Reading the interface of a minibinder against a tail completion protein

The target is a tail completion protein, or possibly one domain of it: MAITFTNIWETKILDTIRSFLNEEFAGSIPVYTGNFKDMGNQSIRLNPIGSDLLRIDATRAETREYIVDVSYTFKEKVLKKDTWEHILRQVSHIEALFHDNYKGSGNTFYDGRFETTRINQKTEEEEEIEGLNVIRWEWRGTYTGNIT

The starting binder has 94 residues: HHHRPPVPVSLAQLMATYDLAAAILDDPAFDDDPDLPEFDDSDEFADFVDRYADENGMQVVMPMMSDSGTRLVAMLYDERTGEIRPFRSRPRDQ

Folding the sequences together gives this model.
């Protein structure tokens, strides 16, 4: 017998983040969840990492901090000065957008934030893509709700 | 694949690193060094700098070339000291 449950990861965390990214960038920067093949374009990737239980209230609603790896990728081993300037402008834009959307669309989560920025921290799959550059953030955000 | 913890880099640090790299590339004295390393192309430069950084406890933060492609710099973060320093280069045949 299958239980009835809420897919919090998809409906409250990932969909909410994808929504404000897609609204802002309107297809100029594609947003992927999970693994993708680099097409030589700029892209943003969202990978769920995990969550930490913070508390369970008297109604059994859980408050959890959710962790998403957010990466911005661009392809070239050595970039021209003008291209780096454009890339840094885009990094600032992404950080500002996440700051502005600390609650996501419709106040779905709260305390959404980037904890760190890392350059060229690559996964095994990313290391195999020639000329891939990655700027990577650890996003954290909190959601309270019943899973069942 | 990575044997070292990643370097946390703020946007302010990235921008400062860019400003320094750009200033180095625009320095009229860039080419005055007779011992400046030379490479056949930017791919060879990038591969060498990756190995050099790995062997010396450093990480490559920002490999960059001038808009004309005649000057190269990689900004290297030294994991032991926390300092970022440049590695300058140029193509072998200009």
């Amino acid at each position: 017998m299958a239980i009835t449950f809420t897919n919090i990861w998809e409906t409250k965390i990932l969909d909410t983040i994808r929504s404000f990214l897609n609204e802002e960038f309107a297809g100029s920067i594609p947003v992927y969840t999970g693994n993708f093949k680099d097409m030589g374009n700029q892209s943003i990737r969202l990978n769920p990492i995990g969550s930490d239980l913070l508390r369970i209230d008297a109604t059994r609603a859980e408050t959890r901090e959710y962790i998403v790896d957010v990466s911005y990728t661009f392809k070239e081993k050595v970039l021209k000065k003008d291209t780096w300037e454009h890339i840094l402008r885009q990094v600032s834009h992404i950080e500002a957008l996440f700051h502005d959307n600390y609650k996501g669309s419709g106040n779905t989560f709260y305390d959404g934030r980037f904890e760190t920025t890392r350059i060229n921290q690559k996964t095994e799959e990313e290391e195999e893509i020639e000329g891939l550059n990655v700027i990577r953030w650890e996003w954290r955000g909190t959601y309270t709700g019943n899973i069942t | 694949h990575h044997h070292r913890p990643p370097v946390p880099v703020s946007l302010a640090q990235l921008m400062a690193t860019y400003d320094l790299a750009a200033a180095i590339l625009d320095d009229p004295a860039f080419d005055d060094d007779p011992d400046l390393p030379e490479f056949d192309d930017s791919d060879e430069f990038a591969d060498f700098v990756d190995r050099y950084a790995d062997e010396n406890g450093m990480q490559v933060v920002m490999p960059m070339m001038s808009d004309s492609g005649t000057r190269l710099v990689a900004m290297l973060y030294d994991e032991r000291t926390g300092e970022i320093r440049p590695f300058r280069s140029r193509p072998r045949d200009q």

The target's site includes a loop from Lys77 to Lys80, a helical face carrying Lys81, Trp84, Leu88 and Glu95, and a strand from Thr116 to Ile119. All structures and binding outcomes here are computed, with no laboratory measurement behind them. Each design is made by mutating the working design, the best binder so far, and is compared with it.

What does S42A do? Ser42, in the binder's second helix, rests against target Val78.

Prediction: The mutation is tolerated, but the starting binder remains the working design. Alanine still meets Val78, although binder Phe45 loses that contact. The serine hydroxyl appears dispensable.

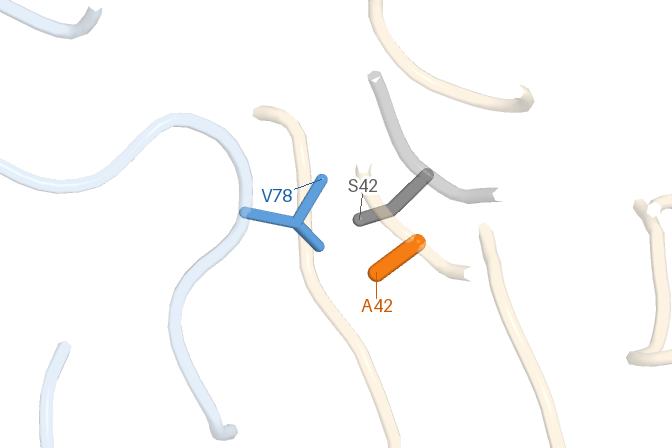
S42A beside Val78, with the old side chain gray, the new one orange and target residues blue. Throughout, dashed lines are the polar contacts of just the one model drawn; the text counts only contacts that most of the models share.

How does V9L/Y18R/D67E fare? The binder's loop residue Val9 shares a backbone hydrogen bond with target Thr117. Tyr18, in the first helix, lies against target Lys81, Trp84, Glu85 and Leu88 and hydrogen-bonds to the Lys81 backbone. Loop residue Asp67 hydrogen-bonds along target Lys80 to Asp82.

Prediction: This is a far poorer predicted binder, with no reliable bound structure. Replacing a well-surrounded aromatic ring with a charged chain is a plausible cause, though the mutations cannot be separated.

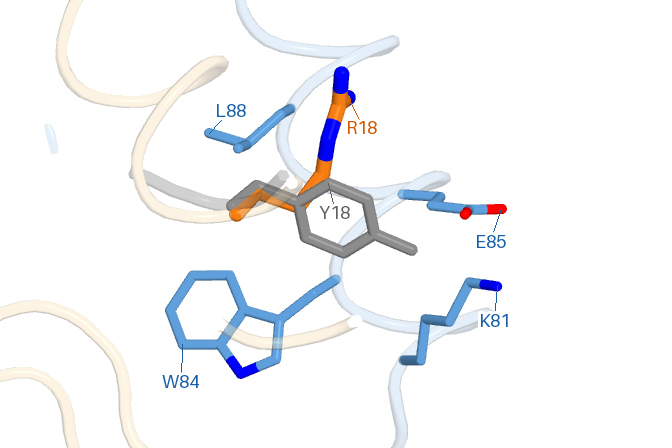
Y18R with target Lys81, Trp84, Glu85 and Leu88.

What follows from P63A? Pro63, in the binder's first strand, contacts target Val78 and hydrogen-bonds through its backbone to Trp84.

Prediction: The mutation is advantageous and enters the working design. Ala63 keeps both interactions and adds a backbone hydrogen bond with target Leu79, although binder Val9 and Tyr18 lose their hydrogen bonds. Without the proline ring, the strand may fit the target loop more easily.

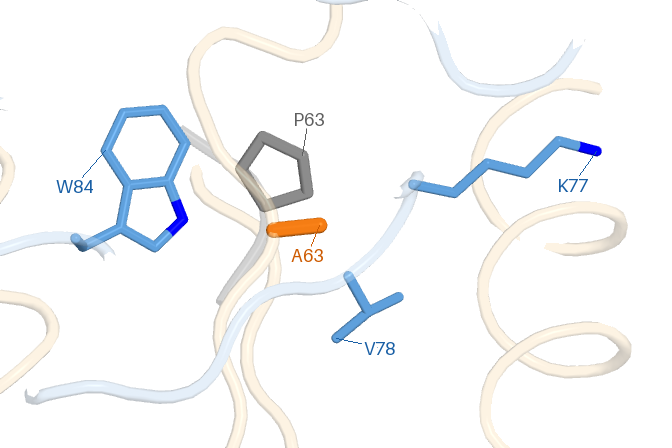
P63A with target Lys77, Val78 and Trp84.

What about P8E/V9L/L11M/V61Q? Binder Pro8 grazes target Thr117 and Arg118, while Val9 and strand residue Val61 contact target Ile119. Leu11, in the first helix, sits against target Val91, Ser92 and Glu95.

Prediction: Computed affinity is much lower, and the set is dropped. Glu8 reaches Arg118, but Leu9 and Gln61 give up close contact with Ile119, and Met11 loses Ser92. Poorer nonpolar cover of Ile119 may contribute.

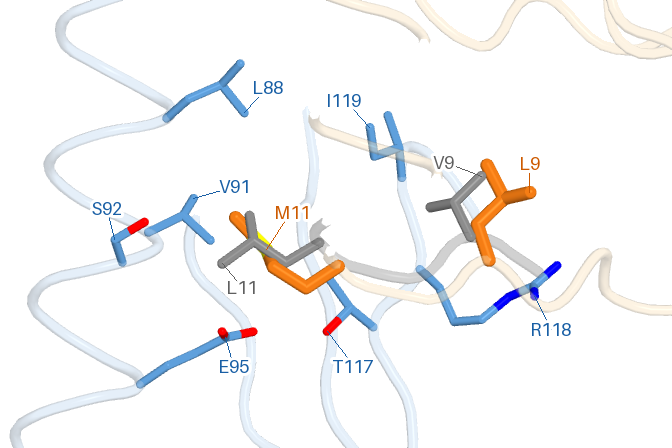
L11M and V9L with target Leu88, Val91, Ser92, Glu95 and Thr117 to Ile119.

How does D67G compare? Binder Asp67 hydrogen-bonds to target Lys80 and the backbones of Lys81 and Asp82, close to the negative charge of Asp82.

Prediction: The score is essentially level, so Asp67 stays. Glycine keeps only the backbone bond to Lys80. Relief from charge repulsion may offset the lost hydrogen bonds.

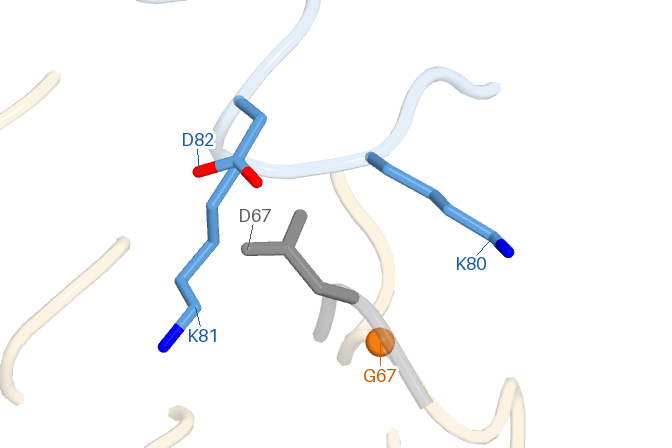
D67G with target Lys80, Lys81 and Asp82.

What comes of P8Q/M15Q/A22S/P91V? Binder Pro8 skims the target strand. In the first helix, Met15 contacts target Leu88 and Ala22 contacts target Lys81. The binder's Pro91 lies in a loop with no regular target partner.

Prediction: This is a better predicted binder and becomes the working design. Gln8 meets target Thr116, and binder Val7 and Val9 form backbone hydrogen bonds with target Ile119 and Thr117. Binder Tyr18 regains its bond to Lys81, while Met65 loses one there. Gln15 and Ser22 only brush their partners, and position 91 stays clear. Removing Pro8 may help the loop pair with the target strand, but that mutation is not tested alone.

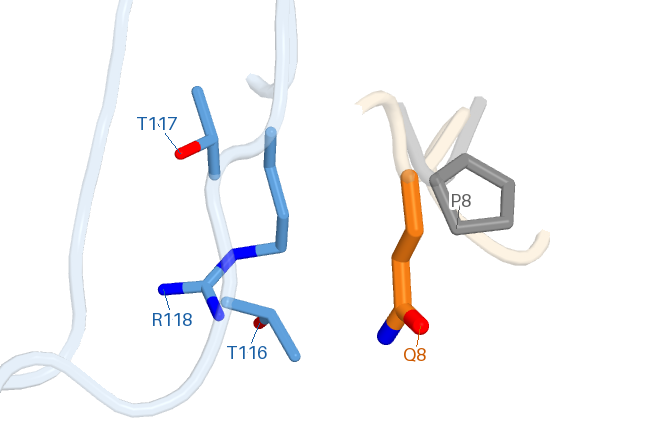
P8Q with target Thr116, Thr117 and Arg118.

What is the effect of Q8P/Q15M/S22A/A63P? Binder Gln8 contacts target Thr116, Gln15 and Ser22 lightly touch Leu88 and Lys81, and Ala63 lies along Val78, Leu79 and Trp84.

Prediction: These reversions are strongly unfavorable and are discarded. Met15 and Ala22 recover their contacts, but Pro8 leaves Thr116, Pro63 loses Val78 and Leu79, and binder Val7 loses its bond with Ile119. Backbone pairing seems to outweigh the recovered helix contacts.

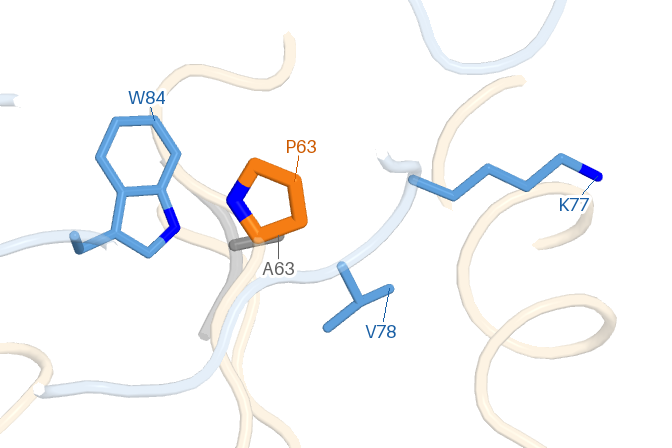
A63P with target Lys77, Val78 and Trp84.

Where does L11M/Y18T/V61T/L72Q lead? Binder Leu11 and Tyr18 cover the target's helical face, Val61 meets target Ile119, and Leu72, in the second strand, grazes target Val78.

Prediction: The design is far inferior by the score and is set aside. Thr18 retains only Leu88, Met11 trades Ser92 for Thr117, Thr61 trades Ile119 for a backbone bond to Asn120, and Gln72 has no lasting partner. Binder Val7 and Val9 also lose their strand pairing. Threonine is probably too small to replace the tyrosine, though the blame may be shared.

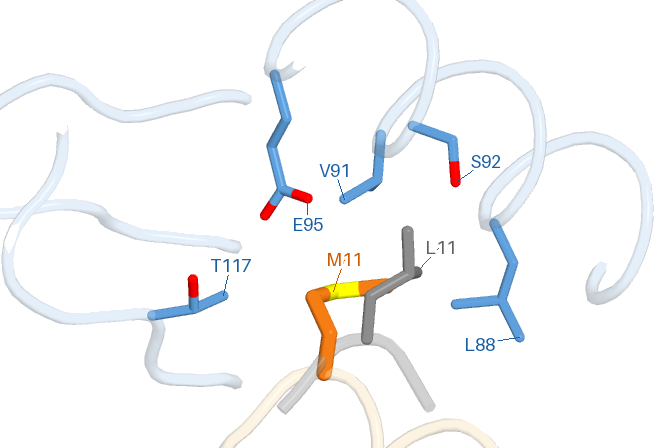
L11M with target Leu88, Val91, Ser92, Glu95 and Thr117.

What happens with V7D? Val7, in the binder's opening loop, touches target Ile119 and shares a backbone hydrogen bond with it.

Prediction: The mutation is damaging, so valine stays. Asp7 forms a salt bridge with target Arg118 but leaves Ile119, and binder Pro6 loses Arg118 and Gln121. An exposed ion pair apparently cannot replace nonpolar contact and backbone pairing.

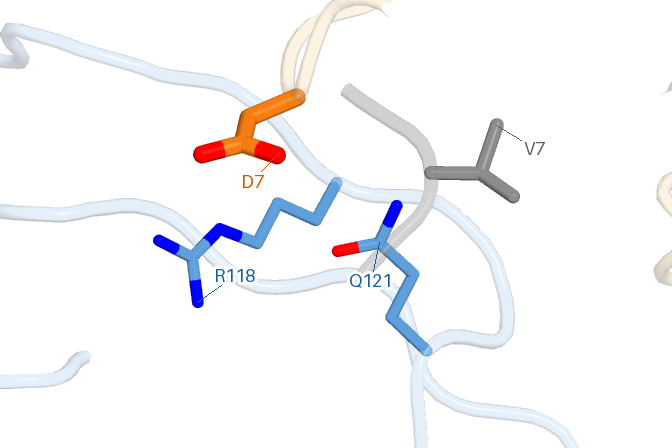
V7D with target Arg118 and Gln121, the old binder laid onto the new pose.

How does L25M turn out? Leu25, in the binder's first helix, leans on target Lys81.

Prediction: Modelled affinity hardly moves, and Leu25 is retained. Methionine makes no consistent target contact, while binder Ser22 moves against Lys81. The leucine contact looks minor or easily replaced.

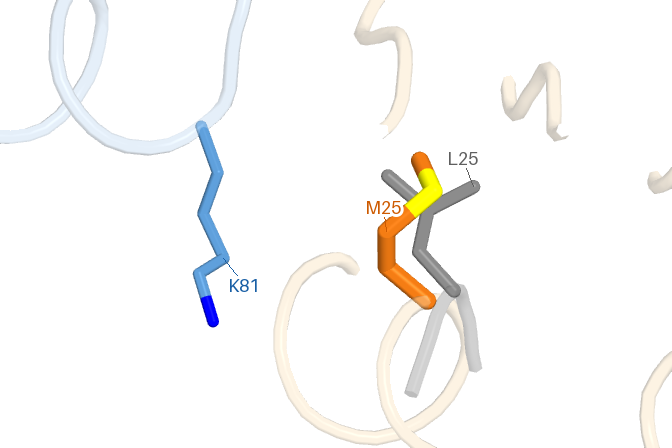
L25M beside target Lys81.

What does P37L bring? Binder Pro37 sits in a loop with no persistent contact to the target.

Prediction: The mutation is neutral and is not adopted. Leucine also stays clear of the target, which probably explains the lack of effect.

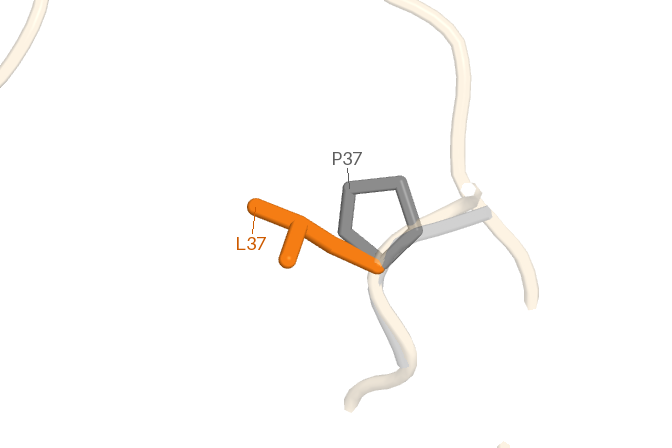
P37L, with no target residue near enough to draw.

And D26E/A46G/D67M/L72P? Asp26, in the binder's first helix, forms a salt bridge with target Lys81, and Ala46, in the second, touches target Lys77. Binder Asp67 bonds to Lys80 through its backbone, and Leu72 skims Val78.

Prediction: The set is tolerated, leaving the working design unchanged. Glu26 preserves the salt bridge, Met67 lies against target Lys80 and Asp82, Gly46 only grazes the target, and Pro72 stays clear. These positions seem permissive, although gains and losses could be cancelling.

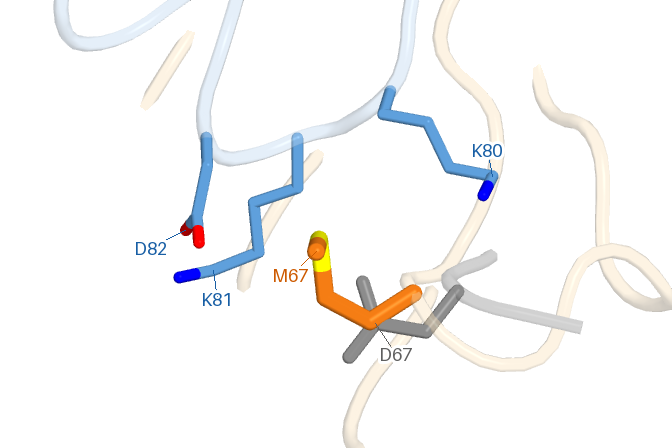
D67M with target Lys80, Lys81 and Asp82.

How does T17I/Y18E/S42E/A63P perform? Binder Thr17 has no regular partner, while neighboring Tyr18 spans target Lys81 to Leu88. Ser42 and Ala63 both touch target Val78, and Ala63 also bonds to Leu79 and Trp84.

Prediction: Computed affinity falls sharply, and nothing is kept. Glu18 loses Lys81 and Trp84 and brings a negative charge close to target Glu85, making it the likeliest cause. Ile17 stays clear and Glu42 still meets Val78. Pro63 keeps the Leu79 bond in this model, so proline does not always prevent that pairing.

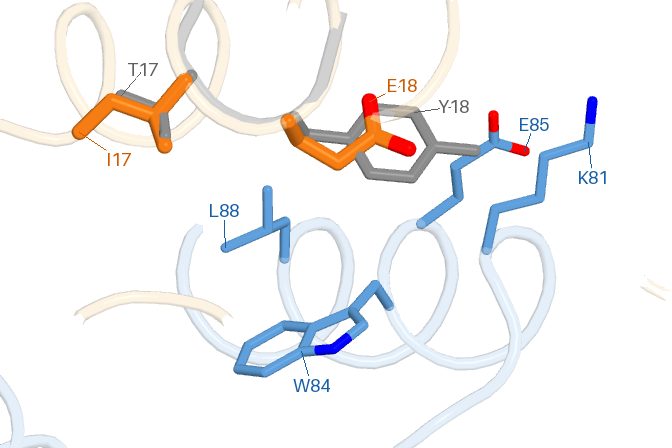
Y18E and T17I with target Lys81, Trp84, Glu85 and Leu88.

What results from V7Y/L11N/D50S/M62I? Binder Val7 pairs with target Ile119, and Leu11 contacts target Val91, Ser92 and Glu95. Asp50, in the second helix, forms a salt bridge with target Lys77, and strand residue Met62 touches target Trp84.

Prediction: The combination is highly damaging and is rejected. Tyr7 touches Ile119 without the backbone bond, Ser50 loses the salt bridge, and Ile62 still meets Trp84. Asn11 hydrogen-bonds to Ser92 and Glu95 but leaves Val91. Its polar bonds may be a poor exchange for leucine's nonpolar fit, though any of these losses could matter.

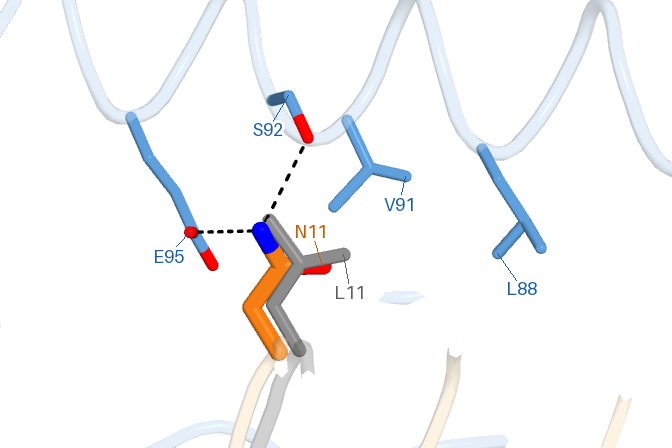
L11N with target Leu88, Val91, Ser92 and Glu95.

What does Q13E do? Gln13, in the binder's first helix, has no stable contact with the target.

Prediction: The score is about the same, and the working design stands. Glutamate finds no partner either, so the added charge probably has little to act on.

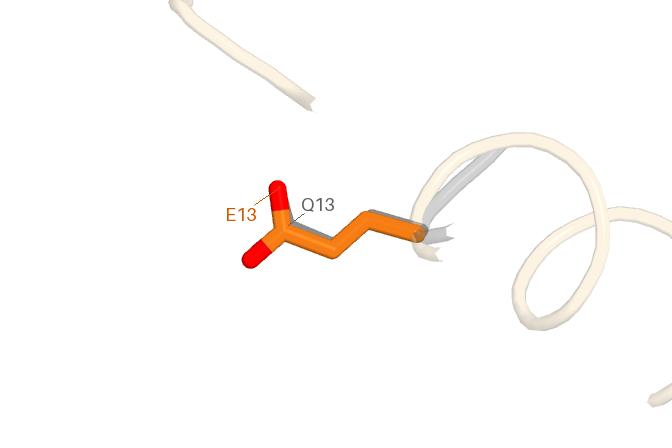
Q13E, with no target residue within drawing range.

How does M64W fare? Met64, in the binder's first strand, nestles against target Lys81 and Trp84.

Prediction: The result is a poorer predicted binder, so methionine stays. Trp64 keeps Trp84 but swaps Lys81 for Leu79. Binder Leu14 and Tyr18 gain interactions, yet Pro6 loses its contacts and Val7 its bond with target Ile119. The bulky ring may shift the binder enough to disturb the opening loop.

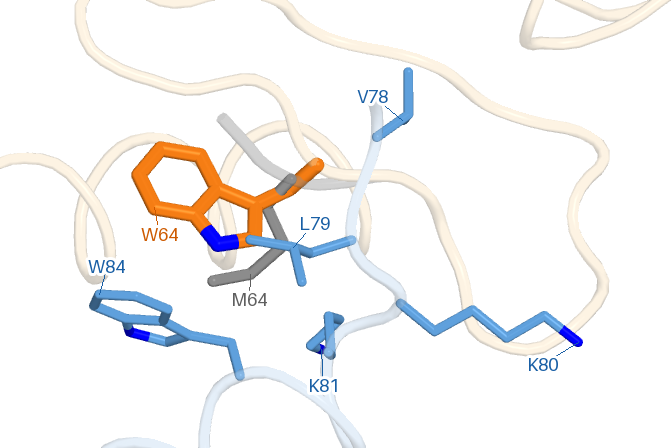
M64W with target Val78 to Lys81 and Trp84.

What comes of Q8V/V9L/Q13E? Binder Gln8 touches target Thr116, Val9 shares a backbone bond with target Thr117, and Gln13 has no partner.

Prediction: The design is superior by the score and becomes the working design. Val8 keeps Thr116, while Leu9 keeps the Thr117 bond and adds contact with Ile119. Binder Leu14 also reaches Ile119, and Met65 regains its backbone bond with target Lys81. Glu13 stays clear and was neutral alone, so the gain probably comes from strand-favoring valine, the longer leucine or both. V9L also appeared in two unfavorable sets, so its value may depend on its companions.

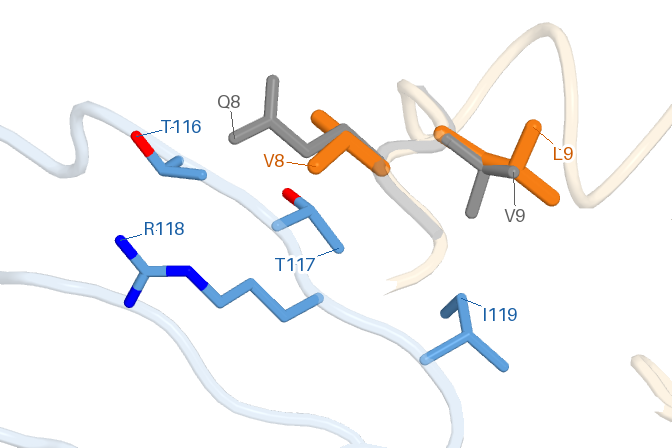
Q8V and V9L with target Thr116 to Ile119.

What about L9F/L14V/L25F/S66P? Binder Leu9 bonds to target Thr117 and touches Ile119, and Leu14, in the first helix, contacts target Leu88 and Ile119. Leu25 meets target Lys81, and loop residue Ser66 brushes Lys80.

Prediction: The set is severely unfavorable and is discarded. No trustworthy complex emerges, so contacts cannot explain the result. Resizing both leucines around Ile119 could spoil the fit, and proline could strain the backbone beside binder Met65.

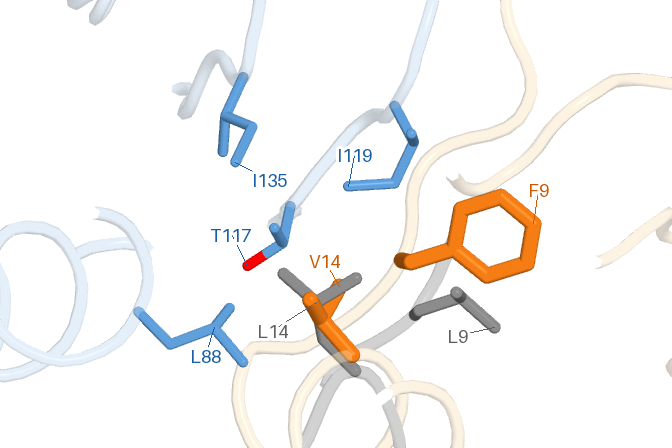
L9F and L14V laid onto the earlier pose, with target Leu88, Thr117, Ile119 and Ile135.

The best design overall carries P8V/V9L/Q13E/M15Q/A22S/P63A/P91V relative to the start. It is a far better predicted binder, with a confidently modelled interface: HHHRPPVVLSLAELQATYDLASAILDDPAFDDDPDLPEFDDSDEFADFVDRYADENGMQVVMAMMSDSGTRLVAMLYDERTGEIRPFRSRVRDQ

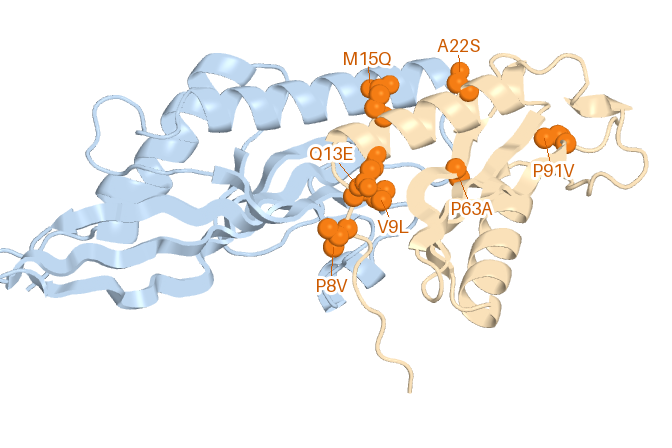
The final complex, with the target pale blue, the binder pale orange and side chains that differ from the start as orange spheres.

The predictions favor a binder that pairs its backbone with the target in two places. Binder positions 7 to 9 follow target Thr116 to Ile119, preferably with valine or leucine side chains, and Leu9 and Leu14 cover Ile119. Binder positions 63 to 65 follow target Val78 to Lys81, with small alanine at 63 and flexible methionine at 64.

On the target's helical face, the models favor keeping aromatic Tyr18 against Trp84 and Leu88, and nonpolar Leu11 against Val91. Every replacement of either belonged to a much poorer predicted binder, though always alongside other mutations. An acidic residue at binder position 26 complements target Lys81, while positions 13, 25, 37, 42 and 67 accept some variation.

The predictions argue against aspartate at binder position 7, proline at 63 and tryptophan at 64. Less directly, they disfavor proline at 8, polar residues at 11 or 61, and small or charged residues at 18.